# Fitting a nanobody to the RQC P-site tRNA stabilizing factor

This site on the RQC P-site tRNA stabilizing factor from Bacillota posed a mixed chemical problem. Greasy side chains lay among lysines, arginines and glutamates, so a binder had to cover hydrophobic surface without stranding charged groups away from water.

The target sequence: MRLDKYLKTARILKRREAAKELALQSRIWINDRIAKPSSEVHIGDQIRIRFGYRLLEIQVMDIQKQVSKQNAQTLFEVIKEEKIDEED

The starting nanobody: QVQLQESGGGLVQAGGSLRLSCAASGNTSSINLTGWYRQAPGKERELVASIYRNGVANYADSVKGRFTISRDNAKNTVYLQMNSLKPEDTAVYYCAADESAINPLGGPNGEGYDYWGQGTQVTVSS

Predicted complex (target, then binder):
């Protein structure tokens, strides 16, 4: 599944366009490598997302084309969130 | 539809403690992230602490070591334990909740969170 679709489907982000914008700004990493909106997501992947002065790390637990709001949180596990200094 | 109700605010002496509660009702299973924000008179609203559904928590530097955020999933309630309170902690404290794990506008002011409580006043006297 494309990264931008996965982040929206898992409700990590509300809008697919927001996921695309962050990836195009080099603000998303899959397994320590900068990702594109079209990057493929697999179960077990580590995804890091920078938003503002925060960095969220999640692990991909499952991939489904459609899920309810209640079941979207089963698709990923939050590992940590940390504050970062603005370097860019 | 989610409604948030804060409680536990009040007047306390410096060095004292308070415990704030944020009780959620409605479709609470859709909430991924819950946060406490505060706003003092004449200042911008700022993040105090946040907690993900799985218990991963974050804190503003100004409250680390003094405040603890926690959740009770059975009660749909998020708590903020505030210890060693200082006069600069005086503010209206707001509970906020979001259905996504990331709010791209969720900078220091918490803009774009789906749901907000009415606020509870915390006043710390010297």
């Amino acid at each position: 599944m494309r990264l931008d679709k996965y982040l929206k489907t898992a409700r990590i982000l509300k809008r697919r366009e927001a996921a695309k914008e962050l990836a195009l700004q080099s603000r998303i990493w899959i397994n320590d490598r900068i990702a594109k909106p079209s990057s493929e997501v697999h179960i077990g992947d580590q995804i890091r997302i920078r938003f503002g002065y925060r960095l969220l790390e999640i692990q991909v637990m499952d991939i489904q084309k459609q899920v309810s709001k209640q079941n979207a949180q089963t698709l990923f596990e939050v590992i940590k969130e940390e504050k970062i200094d603005e370097e860019d | 539809q989610v409604q948030l109700q804060e409680s536990g605010g009040g007047l306390v002496q410096a060095g004292g403690s308070l415990r704030l509660s944020c009780a959620a009702s409605g479709n609470t299973s859709s909430i991924n992230l819950t946060g406490w924000y505060r706003q003092a008179p004449g200042k911008e609203r700022e993040l105090v602490a946040s907690i993900y559904r799985n218990g991963v928590a974050n804190y503003a530097d100004s409250v680390k070591g003094r405040f603890t955020i926690s959740r009770d999933n059975a009660k749909n309630t998020v708590y903020l334990q505030m210890n060693s309170l200082k006069p600069e902690d005086t503010a209206v404290y707001y509970c906020a909740a979001d259905e996504s794990a990331i709010n791209p506008l969720g900078g220091p002011n918490g803009e774009g969170y789906d749901y907000w409580g009415q606020g509870t006043q915390v006043t710390v006297s010297s």

Residues are numbered sequentially along each chain, not by an antibody scheme. Structures and outcomes alike were computed rather than measured, with each effect drawn from a comparison of predicted interfaces. A script made each variant by swapping nanobody residues in the parent sequence, meaning the best design up to that point.

## Across the binding loops

Against the parent sequence, S29T+R53K likely tied on predicted binding. In CDR1, T29 only grazed target Q70 and Q73, and nearby N27 lost its hydrogen bond to target Q70. In CDR2, K53 gained one to target Q73, so the changes may have cancelled. Ties and losses were not carried forward.

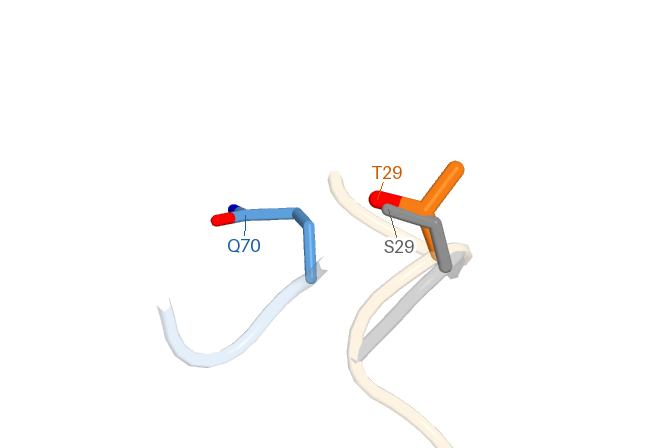
S29T beside target Q70, with the old side chain in gray, the new one in orange and the target in blue. These views use one predicted model apiece and draw its polar contacts as dashes; the text follows the consensus of the predictions, so the two can differ.

N58W+I102L made for a worse predicted binder. The CDR2 tryptophan still touched target E81 but gave up asparagine's hydrogen bond to target R54. In CDR3, L102 kept isoleucine's contacts with the target's hydrophobic patch of I12, L13, I49, F51 and L56. The lost bond was a plausible cause, though neither swap was isolated.

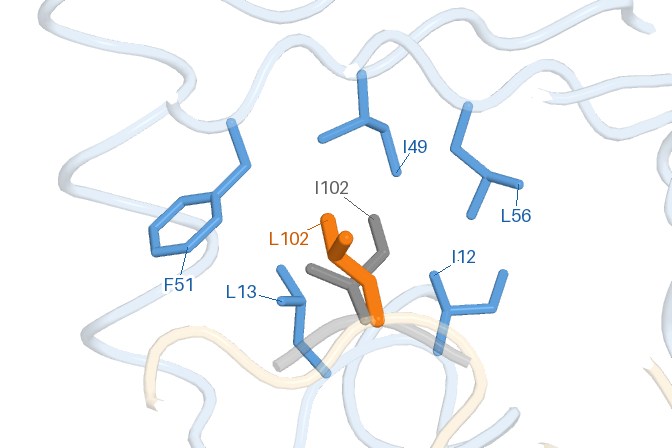
I102L among target I12, L13, I49, F51 and L56.

When Y52G+P104F was compared with the parent sequence, its computed binding was far worse. Y52 in CDR2 had rested on target L56, V78 and E81, hydrogen bonding to the glutamate, while P104 in CDR3 had met target L13. The variant could not be placed reliably, leaving no new contacts to interpret.

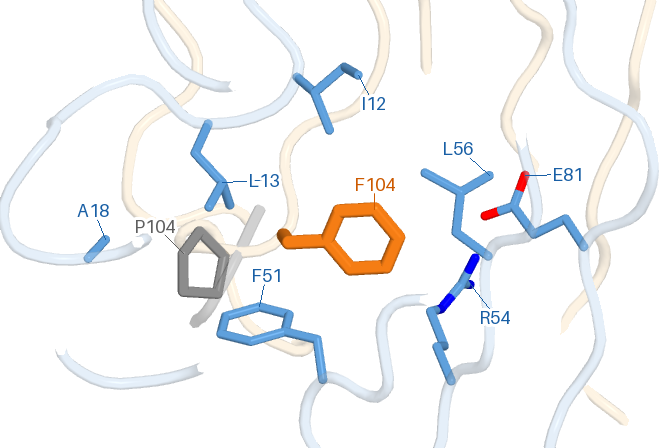
P104F with target residues including L13, F51 and R54.

N32Q+Y52V was predicted to lose to the parent sequence. Q32 in CDR1 settled against target F76, which asparagine had only brushed, but V52 kept just V78 of tyrosine's target partners. Valine probably lacked the reach to span these strand residues, and it had no hydroxyl for target E81.

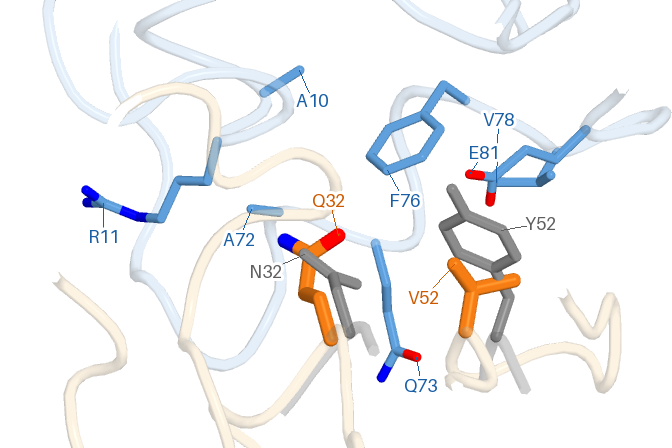
N32Q+Y52V near target F76, V78 and E81.

## In and around CDR3

S100T left the modelled binding about unchanged. Serine had lain against target L13 and K14, whereas threonine met R11 and K14. The extra methyl group seemed to shift contacts along this target loop with little net benefit.

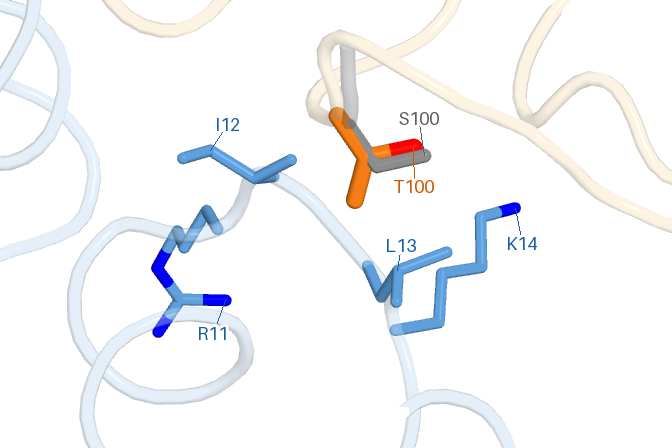
S100T beside target R11, I12, L13 and K14.

The N103P variant was judged better in predicted binding and became the parent sequence. Neither side chain held a steady target contact. Neighboring P104 moved from target L13 to K14, and binder G112 lost its backbone hydrogen bond to that lysine. These contacts did not explain the gain, though proline may have stiffened CDR3 in a useful shape.

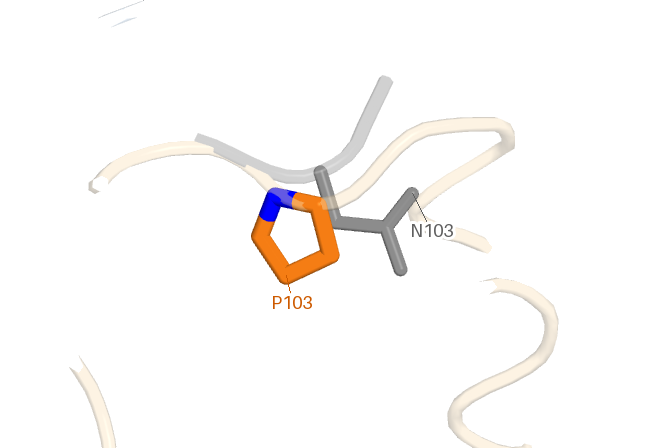
N103P, with no target residue close enough to draw.

Against this new parent sequence, N32L+I102V was a predicted tie. L32 leaned on target Q73, and binder G112 regained its bond to target K14. The shorter V102 kept its backbone bond to target I12, but its packing shrank to L13 and F51. Gains and losses may have balanced.

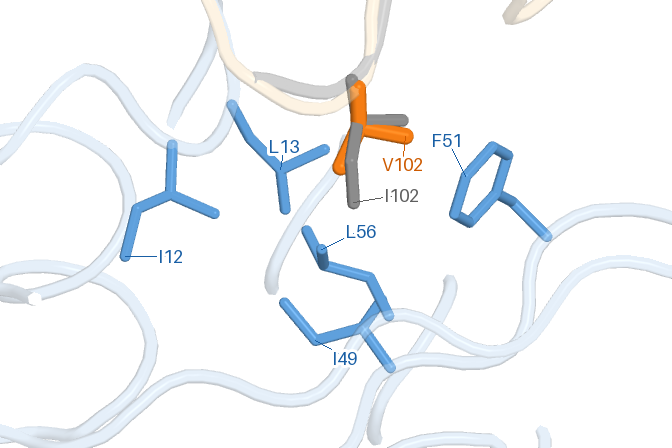
I102V among target I12, L13, I49, F51 and L56.

Y52F+A101Y made for a far worse predicted binder, with no trustworthy bound arrangement. Phenylalanine removed the hydroxyl suited to target E81, while tyrosine put a large ring where alanine had fitted against target I12 and F76. A missing bond, crowding or both could have been responsible.

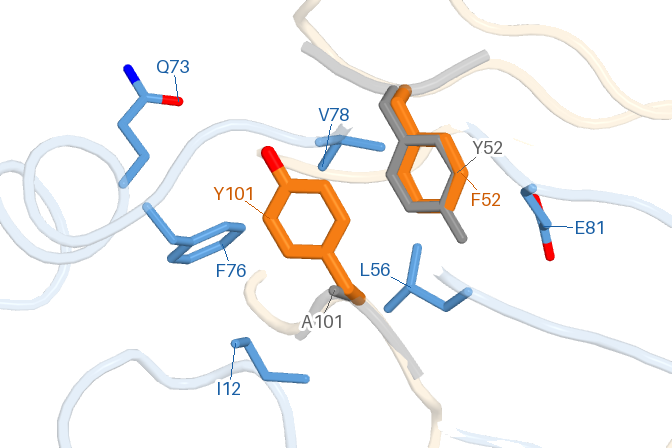
Y52F+A101Y near target I12, L56, F76, V78 and E81.

## The target's strands and the neighboring loop

Set against the parent sequence, V56N+S100A was judged worse in computed binding. N56 in CDR2 gained a hydrogen bond to the backbone of target V78 but lost valine's contact with target K80. A100 still touched target K14, now without a hydroxyl. The new bond apparently did not repay what the pair removed.

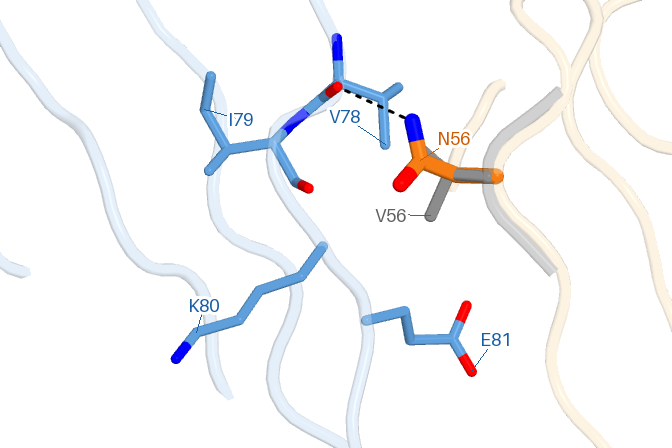
V56N beside target V78, I79, K80 and E81.

S30A+Y52V was predicted to lose heavily to the parent sequence. S30 in CDR1 had touched target K69, and Y52 had spanned target L56, V78 and E81. No dependable placement emerged, so the cause stayed uncertain, although replacing Y52 had again coincided with a loss.

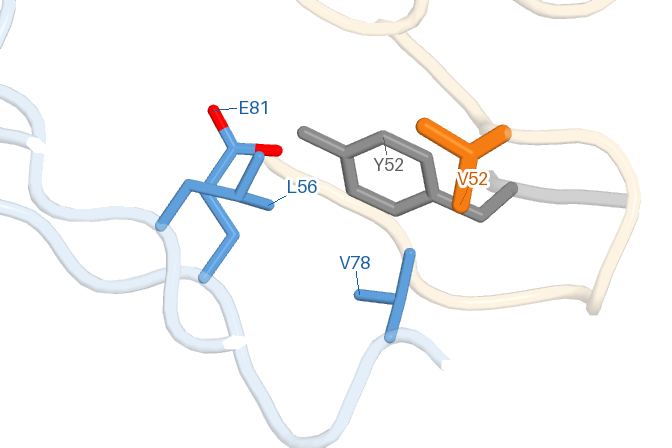
Y52V beside target L56, V78 and E81.

N32Q+S100T made for a better predicted binder, and both swaps joined N103P in the parent sequence. Where asparagine had skimmed the surface, the longer Q32 hydrogen bonded to the backbone of target A10 and R11 and rested on F76. T100 added contact with target R11. Since S100T alone had tied earlier, glutamine's reach may have mattered, but that tie predated P103.

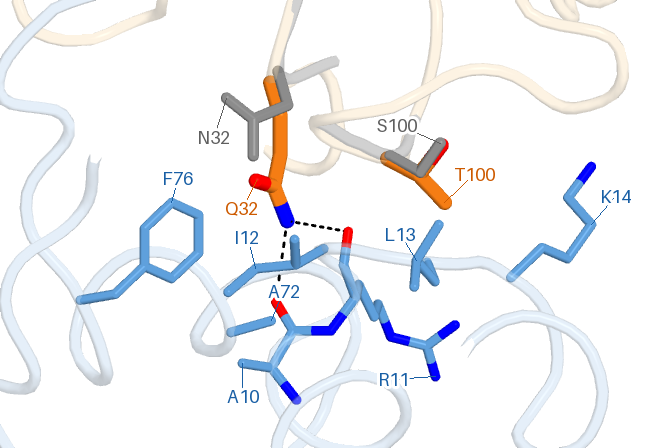
N32Q+S100T near target A10, R11, K14 and F76.

The computed binding of N54M+V56F was judged far worse. M54 in CDR2 still touched target E77 and V78, but lacked asparagine's hydrogen bonds to E77 and the V78 backbone. F56 added target I79, while binder Q32 lost its new contacts. Extra hydrophobic surface seemed a poor substitute for well-placed polar groups.

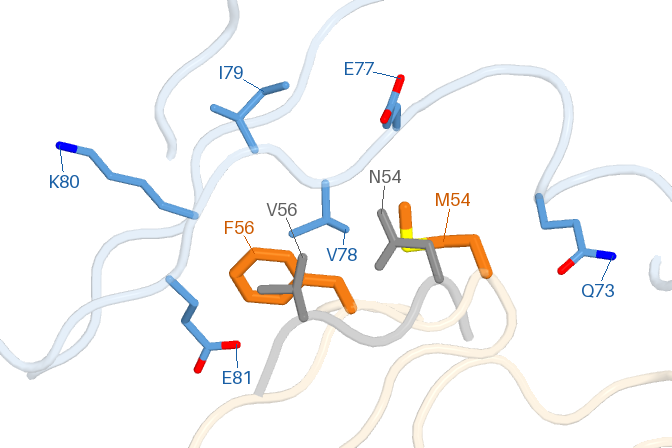
N54M+V56F along target E77, V78, I79 and K80.

## The rim and the hydrophobic patch

Against the parent sequence, G106Y likely tied on modelled binding. Neither glycine nor tyrosine made lasting contact with the target from this CDR3 position, which probably explained why so large a change mattered so little.

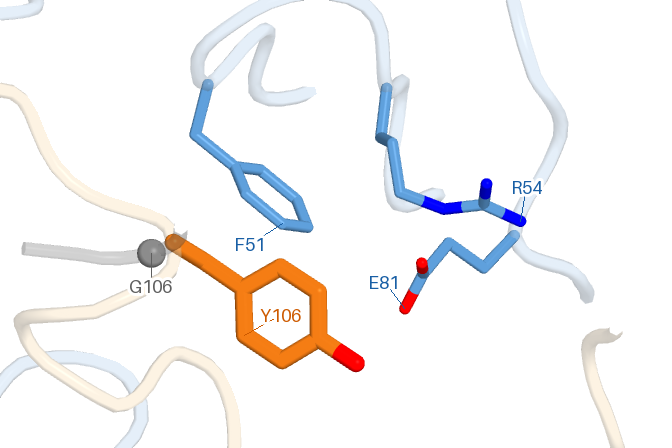
G106Y with target F51, R54 and E81.

S29T+N54S gave a binder expected to be weaker. T29 preserved serine's contact with target Q70, but S54 lost asparagine's hydrogen bonds and scarcely reached target V78. Serine was probably too short to bridge target E77 and the adjacent backbone, although the pairing left the blame unsettled.

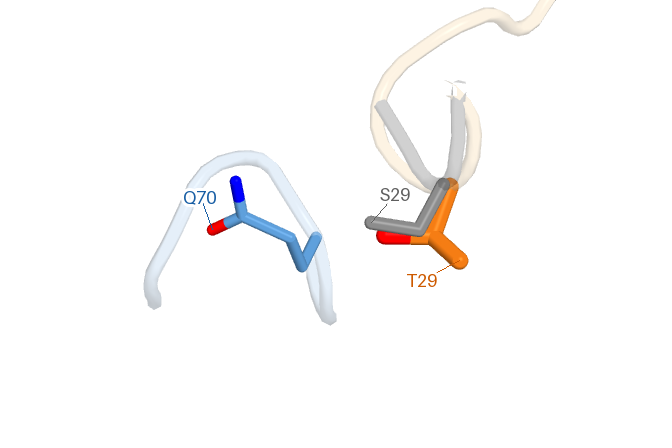
S29T beside target Q70.

The I102F variant was judged about equivalent in predicted binding. The ring kept isoleucine's partners and added target R54, and neighboring CDR3 residues gained contacts too. However, binder Q32 lost its bond to target A10, and binder A101 its backbone bond to target I12. The patch seemed to accept bulk at a price nearby.

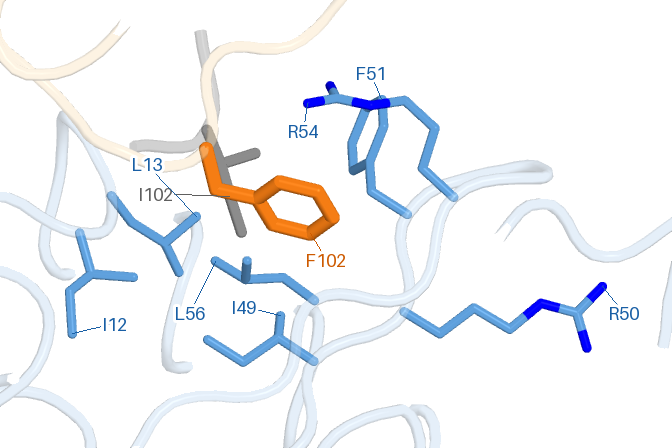
I102F among target I12, L13, I49, F51, R54 and L56.

## CDR2 along the target strand

N54Y was predicted to lose to the parent sequence by a wide margin. Tyrosine abandoned target E77 and V78 to lie against Q73 and bond to its backbone, and binder A101 lost its backbone bond to target I12. This lone swap gave the clearest sign that the strand suited asparagine's compact amide.

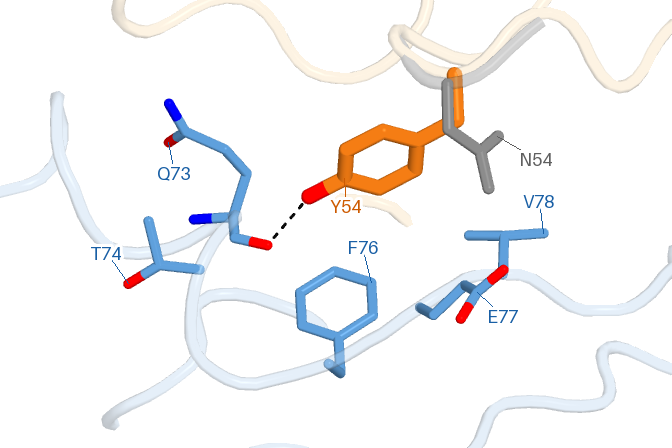
N54Y near target Q73, E77 and V78.

S30Q+V56I made for a worse modelled binder. Q30 met target K69 as serine had, while I56 retained target V78 but lost K80. Binder Q32 also let go of target A10, R11 and F76, so part of the cost may have been indirect.

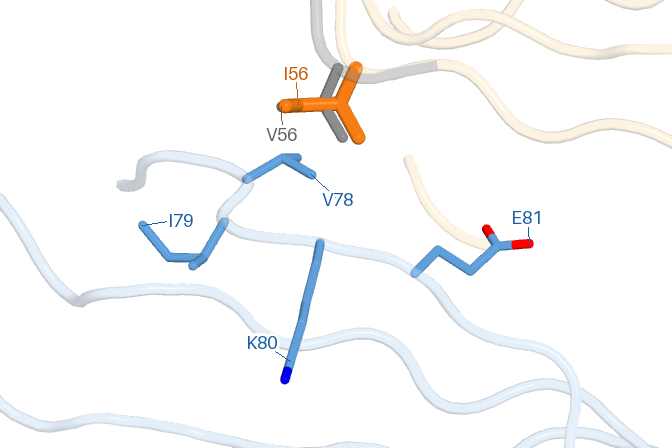
V56I beside target V78, I79, K80 and E81.

## Where CDR3 meets the target backbone

Compared with the parent sequence, A101P was judged about equal in computed binding. Proline, which has no backbone NH, lost alanine's backbone bonds to target R11 and I12, and binder Q32 lost its contacts. New packing may have compensated, including P101 against target L56 and binder L105 against target F51.

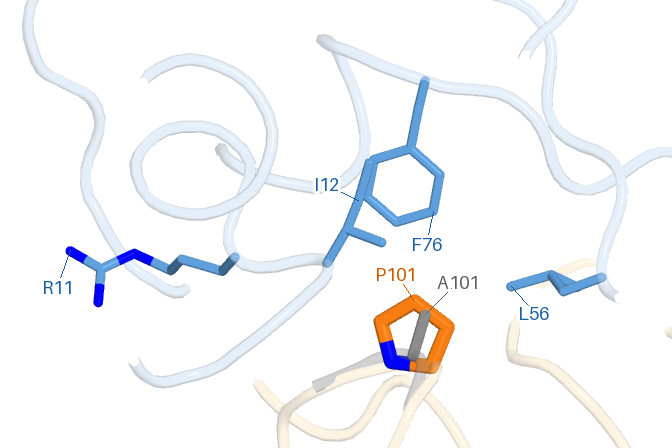
A101P among target R11, I12, L56 and F76.

Against the parent sequence, A101L+I102L likely won on predicted binding, and both swaps were kept. L101 preserved the backbone bonds to target R11 and I12 while extending its packing to L56 and V78. L102 held most of the hydrophobic patch, and binder P104 and L105 reached target F51 and L22, respectively. Broader hydrophobic coverage plausibly outweighed the loss of binder Q32's hydrogen bonds, though neither leucine was tested alone.

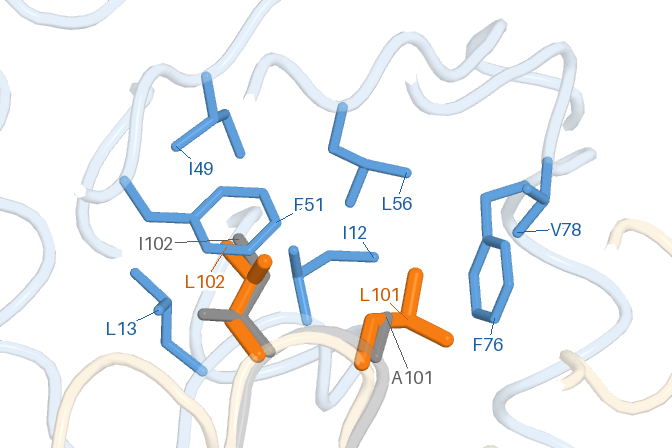
A101L+I102L among target I12, L13, I49, F51, L56, F76 and V78.

## The whole interface

The best design carried N32Q+S100T+A101L+I102L+N103P. It was predicted to bind far better than the start, with a confidently modelled interface.

Its sequence: QVQLQESGGGLVQAGGSLRLSCAASGNTSSIQLTGWYRQAPGKERELVASIYRNGVANYADSVKGRFTISRDNAKNTVYLQMNSLKPEDTAVYYCAADETLLPPLGGPNGEGYDYWGQGTQVTVSS

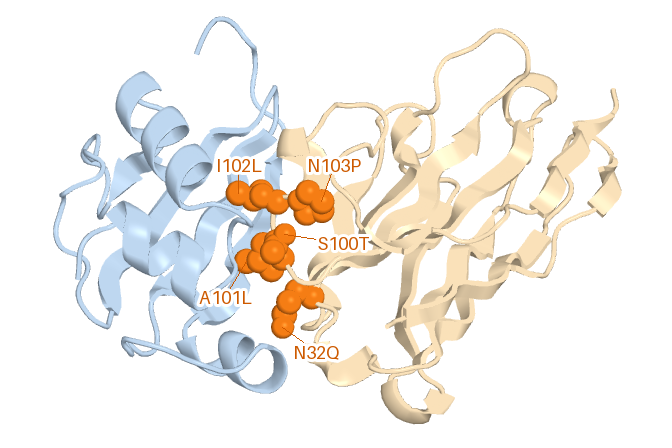
The final complex, with the target in pale blue, the binder in pale orange and side chains that differ from the start as orange spheres.

The predictions favored a CDR3 that paired its backbone with target R11 and I12 while covering the hydrophobic patch, here with leucines at binder positions 101 and 102 followed by proline at 103. Glutamine at 32 and threonine at 100 helped as a pair, although the glutamine's bonds did not persist. Untested acidic residues formed the surrounding salt bridges: binder D98 and D114 with target K14, binder E99 with target K69, and framework D61 with target K83.

In CDR2, the predictions favored tyrosine's ring and hydroxyl at 52, asparagine's amide at 54 and a compact valine at 56. Every variant that altered one of these fared worse, though only position 54 was changed alone. They argued against trading those hydrogen bonds for bulk, and possibly against tyrosine at 101, and showed no reward for a large side chain that never engaged the target.